Interviewer: The target is a bacterial integron gene cassette protein: MPESREQLDAMISPRYGVLPGMREGAFVECCNKPGAMVEIEALIPAYLAGTMWCGAWRFYVIDPDNSVRFVLQTTRADRPKTVKTIIGAMNLISHLGPHKLSLPTGPW

The starting binder is a nanobody, numbered sequentially along its chain: QVQLVESGGGLVQAGGSLRLSCVVSGSTFSNYWMGWYRQAPGKQRELVAAINDRGSTNYVDSVKGRFTISKDNAKKTVYLQMNSLKPEDTADYFCNLYDFGSTLTGVWGQGTQVTVSS

The two are predicted to dock like this:
Amino acid sequence: MPESREQLDAMISPRYGVLPGMREGAFVECCNKPGAMVEIEALIPAYLAGTMWCGAWRFYVIDPDNSVRFVLQTTRADRPKTVKTIIGAMNLISHLGPHKLSLPTGPW
Amino acid sequence: QVQLVESGGGLVQAGGSLRLSCVVSGSTFSNYWMGWYRQAPGKQRELVAAINDRGSTNYVDSVKGRFTISKDNAKKTVYLQMNSLKPEDTADYFCNLYDFGSTLTGVWGQGTQVTVSS
């Protein structure tokens, strides 16, 4: 799959538009509010690199009315955060509260 | 509680400019995401530009270079400067605020009409 930062970025860069988003502190807090839903998107097929499962996952929190989906953003750049390993994904999931989550293996 | 009031719409000839304002009350306006949307008759509402509390901005391709979103946190106001207006920019324009310090529920304004004549 991707062999460089530039190649990975080209595969997952937004094609267009404006993605609503929030930084991690607010994201975690919002995921723990009543009625919040969490969604995980795989941008590329997951793959093994040695013994580590890798990929490109984005995390979203959806407001109670299911009207806006906010992407988790990086703290400094205010751009979508892309989690690149299953360990990174599980670490983040551990902070999001009691959600039933599926970690998709690809953009199917 | 949180309320938004848009203003600044009107009739303008193609090539002209308008500045929309969205004034926010009932929010600390300290950790937020704000989007300007537009809706033409018979079309779905579409996001045009967005800004957050730190001033990070994003635009749809059709308005890049012509529209500028900005903010004044002290006045709790977000602006949309619209230059080089085209007839296809004709729509109702709405602001939508998410105040992350309070609730995960967006608040809409009532809208302000922009009409661009050829």

Designer: All structures and binding effects here are a model's predictions, presumably reasonable guesses rather than measurements.

Interviewer: Does N52Y improve the binder's affinity?

Designer: Yes, predicted affinity improves. In CDR2, Asn52 hydrogen-bonds to the target's Asp78. Tyr52 instead lies against target Gln73 and Asp78 and hydrogen-bonds to the Leu19 backbone, so its longer reach may help bridge these loops. The pose also shifts, rearranging CDR3's contacts. This mutant becomes the parent.

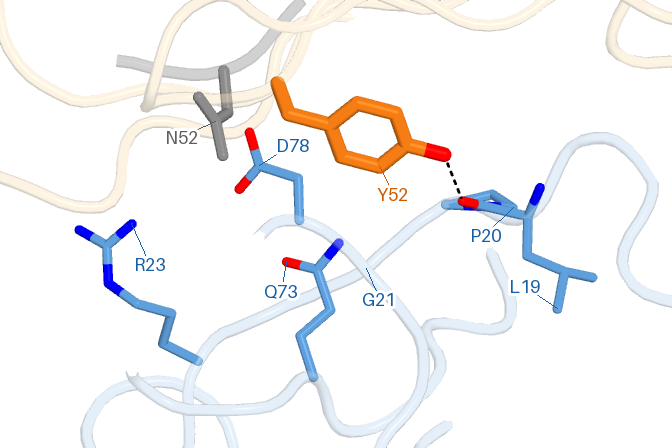
N52Y near target Leu19, Gln73 and Asp78, with the old side chain gray, the new one orange and target residues blue. Throughout, dashed lines are the polar contacts of just the one model drawn; a bond that most other predictions lack is treated as absent in the text.

Interviewer: Is D53E/L104I a gain-of-affinity pair?

Designer: No, predicted affinity is about the same, and the parent stays. In CDR2, Asp53 forms a salt bridge with target Arg23 but sits near the like-charged Asp78; Glu53 only grazes both. In CDR3, Ile104 reproduces the leucine's contacts with target Ala26, Glu29 and Lys33.

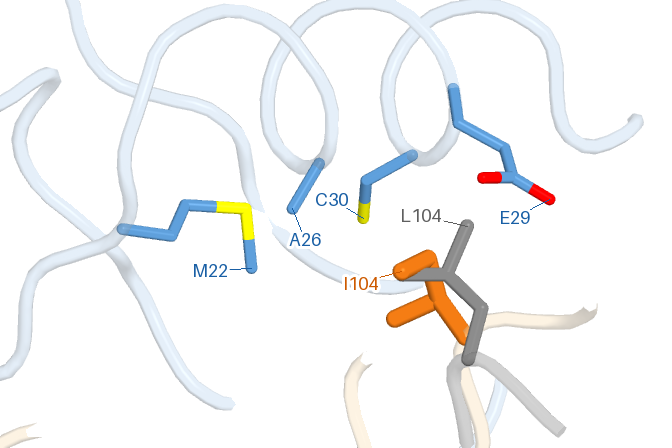
L104I beside target Met22, Ala26, Glu29 and Cys30.

Interviewer: Does D53E/L104V improve complementarity?

Designer: Yes, modelled binding improves. Here Glu53 keeps the salt bridge to target Arg23 without the aspartate's close approach to Asp78. Val104 retains the packing on target Ala26 and Glu29 and the backbone hydrogen bond to Lys33. Only position 104 differs from the previous mutant, so alongside Glu53 valine is preferred to isoleucine, perhaps because it lets the binder settle better. Both substitutions carry forward.

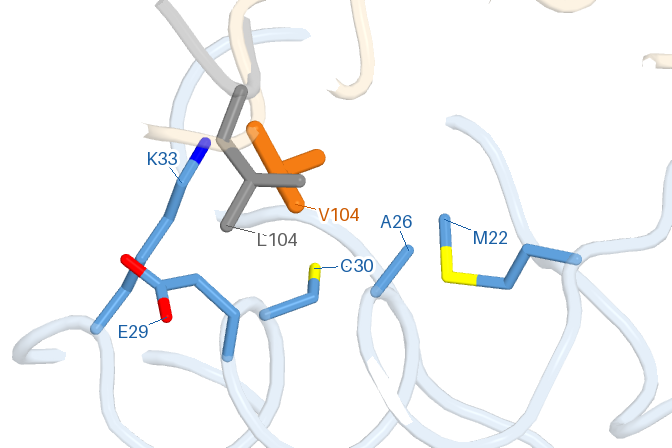
L104V beside target Ala26, Glu29 and Lys33.

Interviewer: Where does G55L/G106A stand relative to the parent?

Designer: Far behind in the prediction, with no reliable pose. Gly55 in CDR2 skims target Asp78, and Gly106 in CDR3 makes a backbone hydrogen bond to target Asn66. Glycine permits tight approaches and unusual backbone angles, which either replacement might prevent. The parent stays.

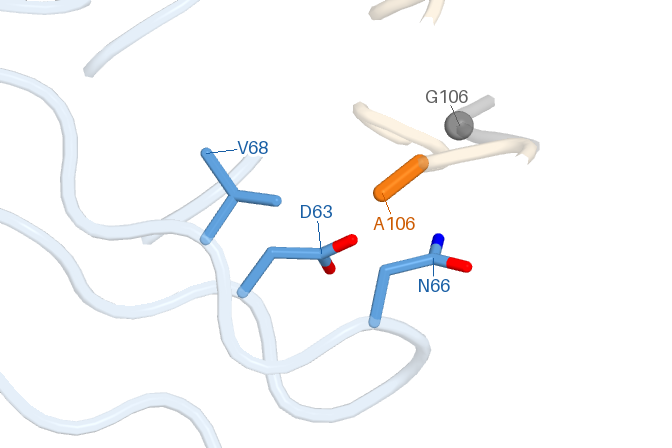
G106A laid onto the parent's pose, near target Asp63, Asn66 and Val68.

Interviewer: Gain, loss or no change from Y98L?

Designer: A large predicted loss, and the binder can no longer be placed with confidence. Tyr98 in CDR3 hydrogen-bonds to target Asp63 and rests on Val68 and Phe70. Leucine is hydrophobic but has neither the hydroxyl nor the flat ring, and this mixed polar and nonpolar patch probably needs one or both.

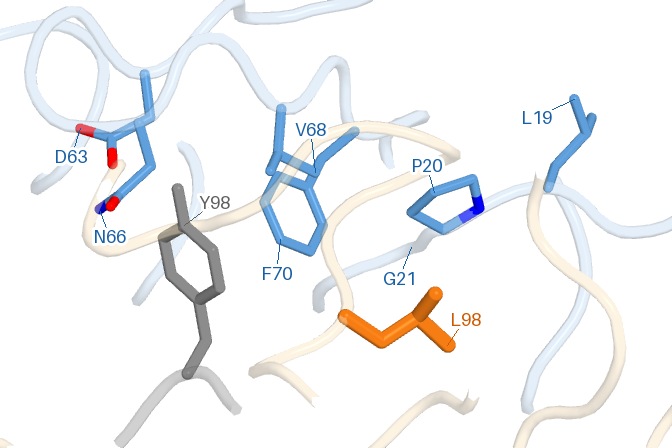
Y98L laid onto the parent's pose, near target Asp63, Val68 and Phe70.

Interviewer: Does A50T improve affinity?

Designer: No, predicted affinity drops sharply, and no dependable pose emerges. Ala50 in CDR2 only brushes target Val18, so lost contacts explain little. Threonine's branched, polar side chain may not fit there.

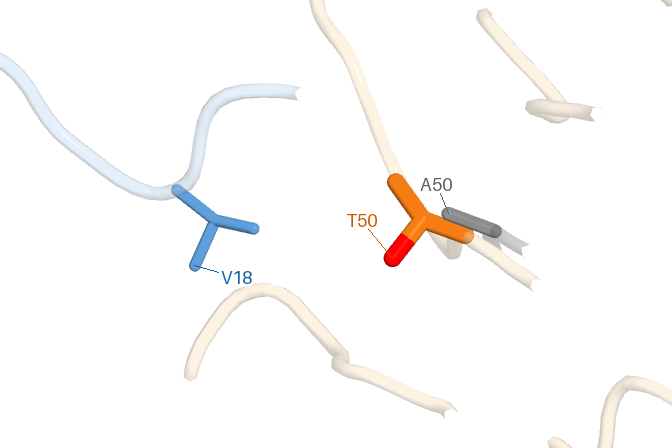
A50T beside target Val18.

Interviewer: Is Y52E/V104L a gain-of-affinity pair?

Designer: No, it greatly reduces predicted affinity and leaves the pose uncertain. Glu52 replaces the ring resting on target Gln73 and Asp78 with a negative charge that Asp78 could repel. Earlier parents accommodate Leu104 against the target helix, so I suspect position 52 more, though the substitutions aren't separated.

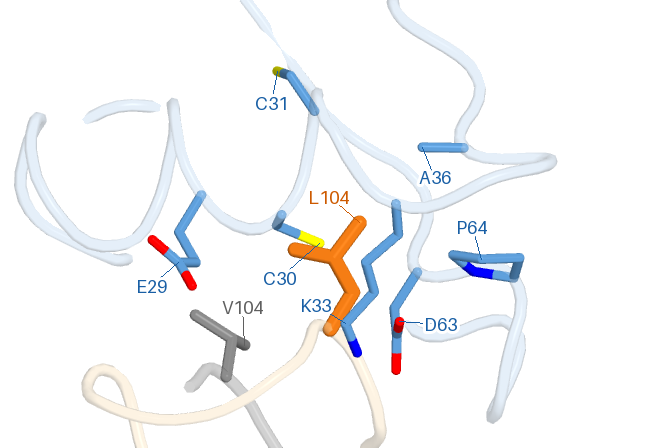
V104L laid onto the parent's pose, near target Glu29, Cys30 and Lys33.

Interviewer: Does Y52N/F100Y improve complementarity?

Designer: No, modelled binding is much worse, without a trustworthy pose. Restoring Asn52 removes the tyrosine that reaches the target's Leu19 backbone. Phe100 in CDR3 sits on target Met22 and Ala26, a nonpolar surface where an added hydroxyl might lack a partner. Both could contribute.

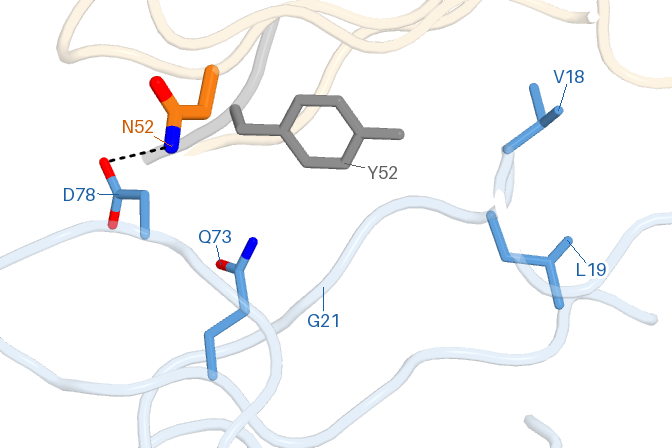
Y52N near target Leu19, Gln73 and Asp78.

Interviewer: Where does F29S/W33L stand?

Designer: Far ahead in the prediction, and it becomes the parent. Both positions are in CDR1, where neither Phe29 nor Ser29 makes lasting contact with the target. Trp33 lies on target Pro20 and Phe70, while Leu33 keeps only Pro20.

Framework Leu47 now reaches target Leu19, and the binder's Tyr52 moves its backbone partner from target Leu19 to Gly21. Removing the bulky tryptophan may let the binder seat better on this loop, but Ser29 could also matter by reshaping CDR1.

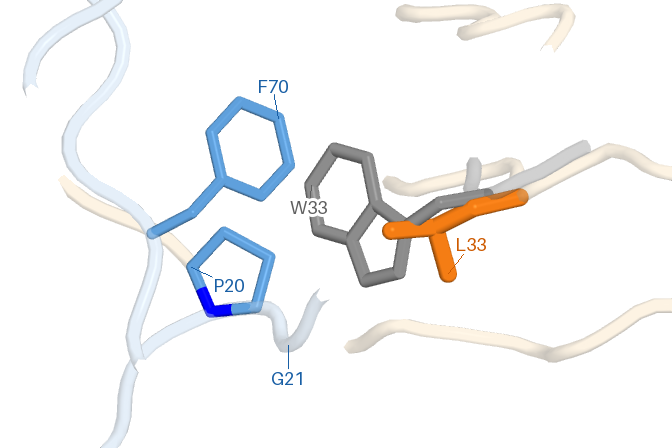
W33L near target Pro20, Gly21 and Phe70.

Interviewer: Gain, loss or no change from Y98G/V104G?

Designer: A large predicted loss, with no credible pose. In this parent, Tyr98 hydrogen-bonds to target Asp63 and Asn66 and covers Val68 and Phe70, while Val104 lies against target Ala26, Glu29 and Lys33. Glycines remove both side chains and probably loosen CDR3 as well.

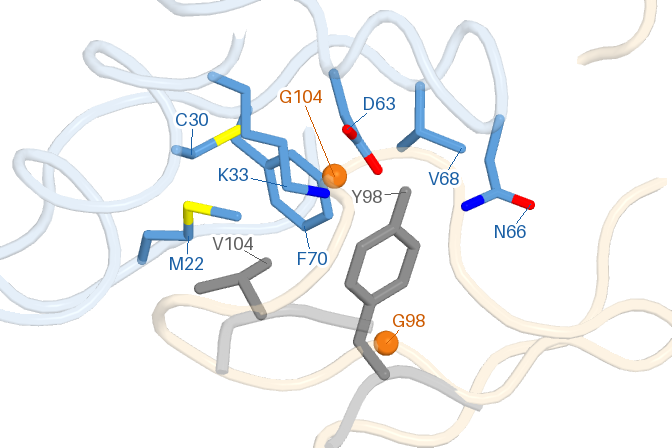
Y98G/V104G laid onto the parent's pose, near target Lys33, Asp63, Asn66 and Phe70.

Interviewer: Does N31D/N58Y improve affinity?

Designer: No, predicted affinity falls steeply. In CDR1, Asp31 loses the asparagine's light touch on target Arg23 and forms no salt bridge. In CDR2, Tyr58 keeps Asn58's contact with target Val18, and also packs against Asp78 and hydrogen-bonds to its backbone. The interface looks richer, so the contacts don't explain the loss.

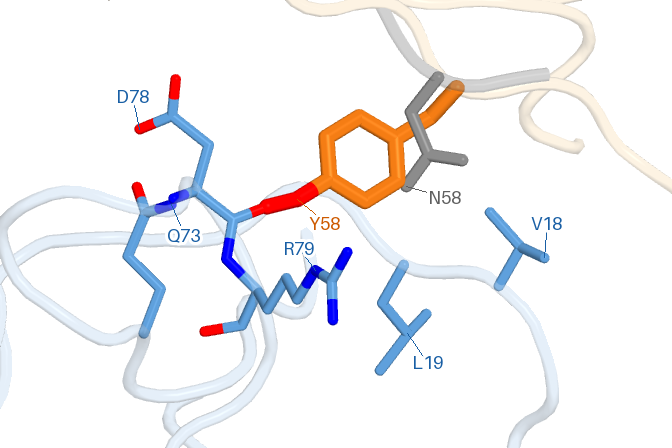
N58Y near target Val18 and Asp78.

Interviewer: Is R54E/V104F a gain-of-affinity pair?

Designer: No, computed affinity is far lower, and the pose is unresolved. Arg54 in CDR2 sits near the target's like-charged Arg23, so glutamate might seem a natural fit. But it adds an acid next to the binder's Glu53, while Phe104 may crowd the target helix around Glu29. Either could be responsible.

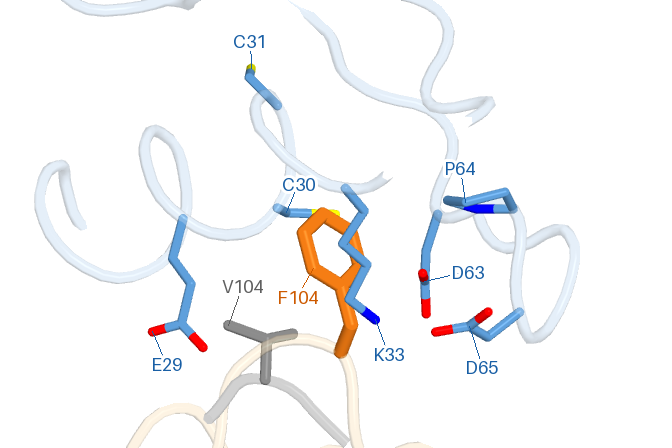
V104F laid onto the parent's pose, near target Glu29, Cys30 and Lys33.

Interviewer: Does Y52F/R54I improve complementarity?

Designer: No, modelled binding worsens greatly, with no convincing placement. Phe52 keeps the ring but lacks the hydroxyl, and the parent's Tyr52 hydrogen-bonds to target Gln73 and the Gly21 backbone. Ile54 removes the like charge near target Arg23 but puts a hydrophobic group in polar surroundings. The hydroxyl is a plausible cause, though it isn't tested alone.

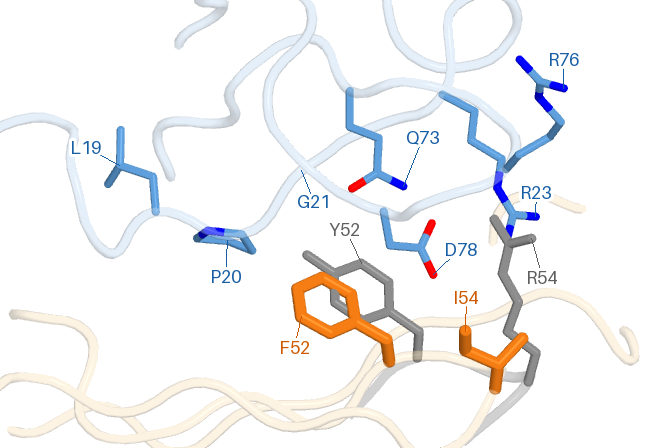
Y52F/R54I near target Gly21, Arg23, Gln73 and Asp78.

Interviewer: Where does N58F/Y59L stand?

Designer: Far behind the parent, as predicted. Phe58 extends the asparagine's contact with target Val18 to Leu19 and Pro20. Meanwhile, its CDR2 neighbour Leu59 loses the tyrosine's faint contact with Val18, and the binder's Leu47 comes off that residue too. A ring at 58 may disturb the seating, which would also fit the Tyr58 mutant, but both carry another substitution.

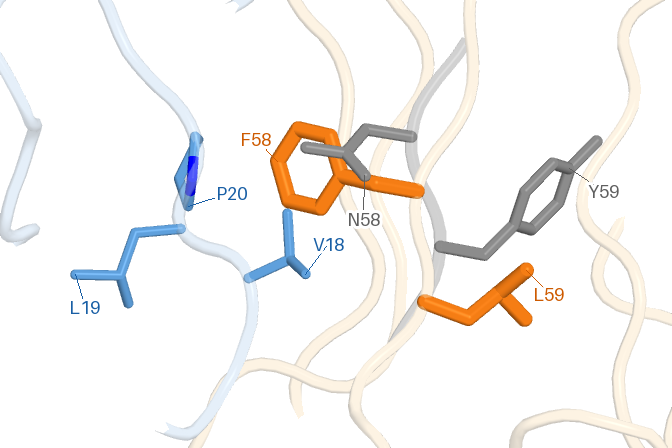
N58F/Y59L near target Val18, Leu19 and Pro20.

Interviewer: Gain, loss or no change from N31R/R54K?

Designer: A predicted loss. Position 31 trades a glancing contact with target Arg23 for one with Ala26. Lys54 is no longer close to Arg23, but finds no steady partner on the target. Relieving that apparent repulsion brings no net benefit in this pair, and the contacts don't show why.

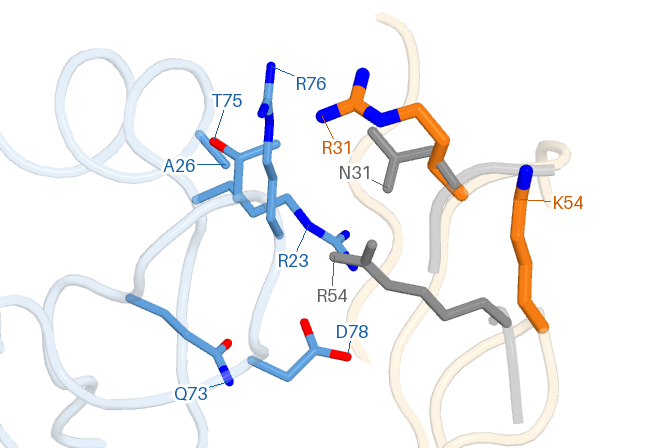
N31R/R54K near target Arg23, Ala26 and Asp78.

Interviewer: Does E53D/V104P improve affinity?

Designer: No, predicted affinity drops. Asp53 preserves the salt bridge with target Arg23. Pro104 still rests on target Ala26 and Glu29 and adds Met22, but loses the packing on Lys33 and the backbone hydrogen bond to Glu29. Proline has no backbone NH to donate, which may explain that lost bond, though the shorter acid could also contribute.

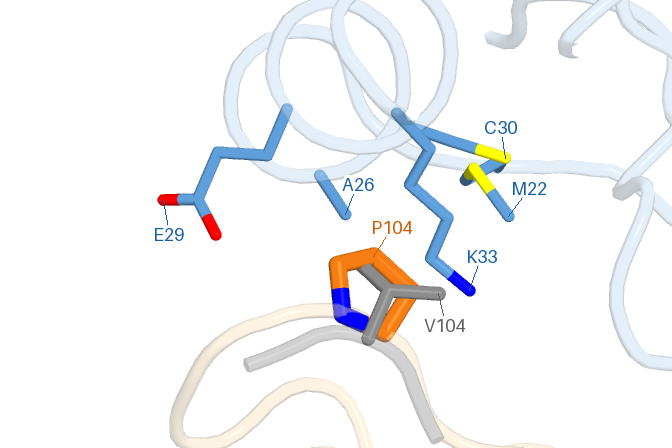
V104P beside target Met22, Ala26, Glu29 and Lys33.

Interviewer: Is Y52H/V104K a gain-of-affinity pair?

Designer: No, it reduces predicted affinity substantially. His52 holds none of the tyrosine's contacts, and the binder's Ser56 and Asn58 lose their packing on target Asp78 and Val18. Lys104 gains a salt bridge to target Glu29 but gives up packing on Ala26 and Lys33. The new charge pair apparently cannot offset these losses.

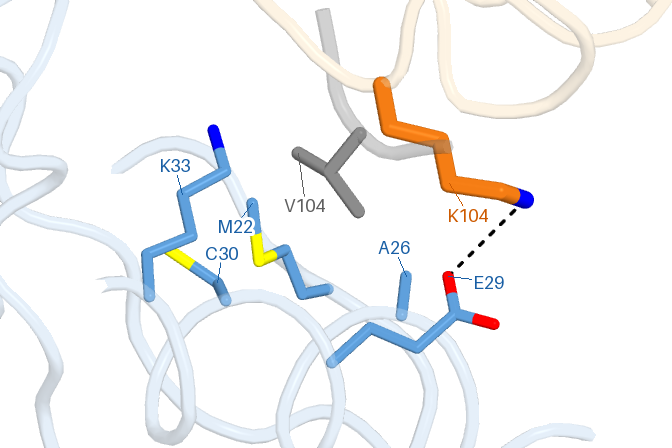
V104K beside target Ala26, Glu29 and Lys33.

Interviewer: Does L33A improve complementarity?

Designer: No, modelled binding worsens. Ala33 no longer reaches target Pro20, and the binder's Asn58 slips off target Val18. This substitution comes alone, so it shows that leucine is preferred here, probably because it has enough bulk to meet the proline.

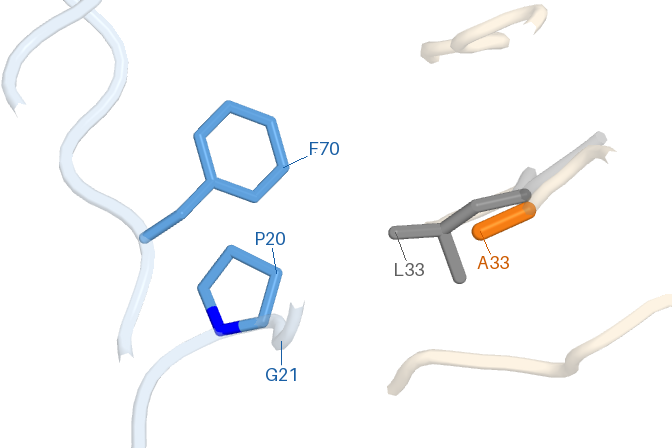
L33A near target Pro20, Gly21 and Phe70.

Interviewer: Which design comes out best overall?

Designer: The one carrying F29S/W33L/N52Y/D53E/L104V. It is predicted to bind far better than the start, with moderate confidence in its interface.

Its sequence is: QVQLVESGGGLVQAGGSLRLSCVVSGSTSSNYLMGWYRQAPGKQRELVAAIYERGSTNYVDSVKGRFTISKDNAKKTVYLQMNSLKPEDTADYFCNLYDFGSTVTGVWGQGTQVTVSS

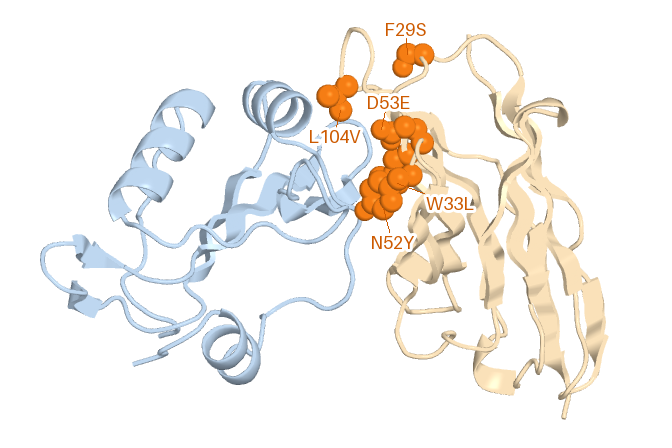
The final complex, with the target pale blue, the binder pale orange and side chains that differ from the start as orange spheres.

Interviewer: What does this target want from a binder?

Designer: The predictions favor tyrosines at binder positions 52 and 98, where a side chain can both pack and hydrogen-bond. Tyr52 spans target Gly21, Gln73 and Asp78, and Tyr98 serves target Asp63, Asn66, Val68 and Phe70.

Around them, the favored design has moderately sized hydrophobic residues: Leu33 on target Pro20, Leu47 on target Val18 and Leu19, and Val104 against the target helix, with its backbone free to hydrogen-bond. Phe100 covers target Met22 and Ala26. An acid at binder position 53 pairs with target Arg23, and Ser56 hydrogen-bonds to target Asp78.

The predictions argue against replacing either tyrosine, shrinking Leu33 to alanine or changing Ala50 to threonine. More tentatively, since these come only in pairs, they discourage rings at binder position 58, side chains at Gly55 and Gly106, replacing Arg54, and glycine, proline, lysine or phenylalanine at 104. Extra contacts alone are a poor guide, as several mutants add them and are still predicted to bind worse.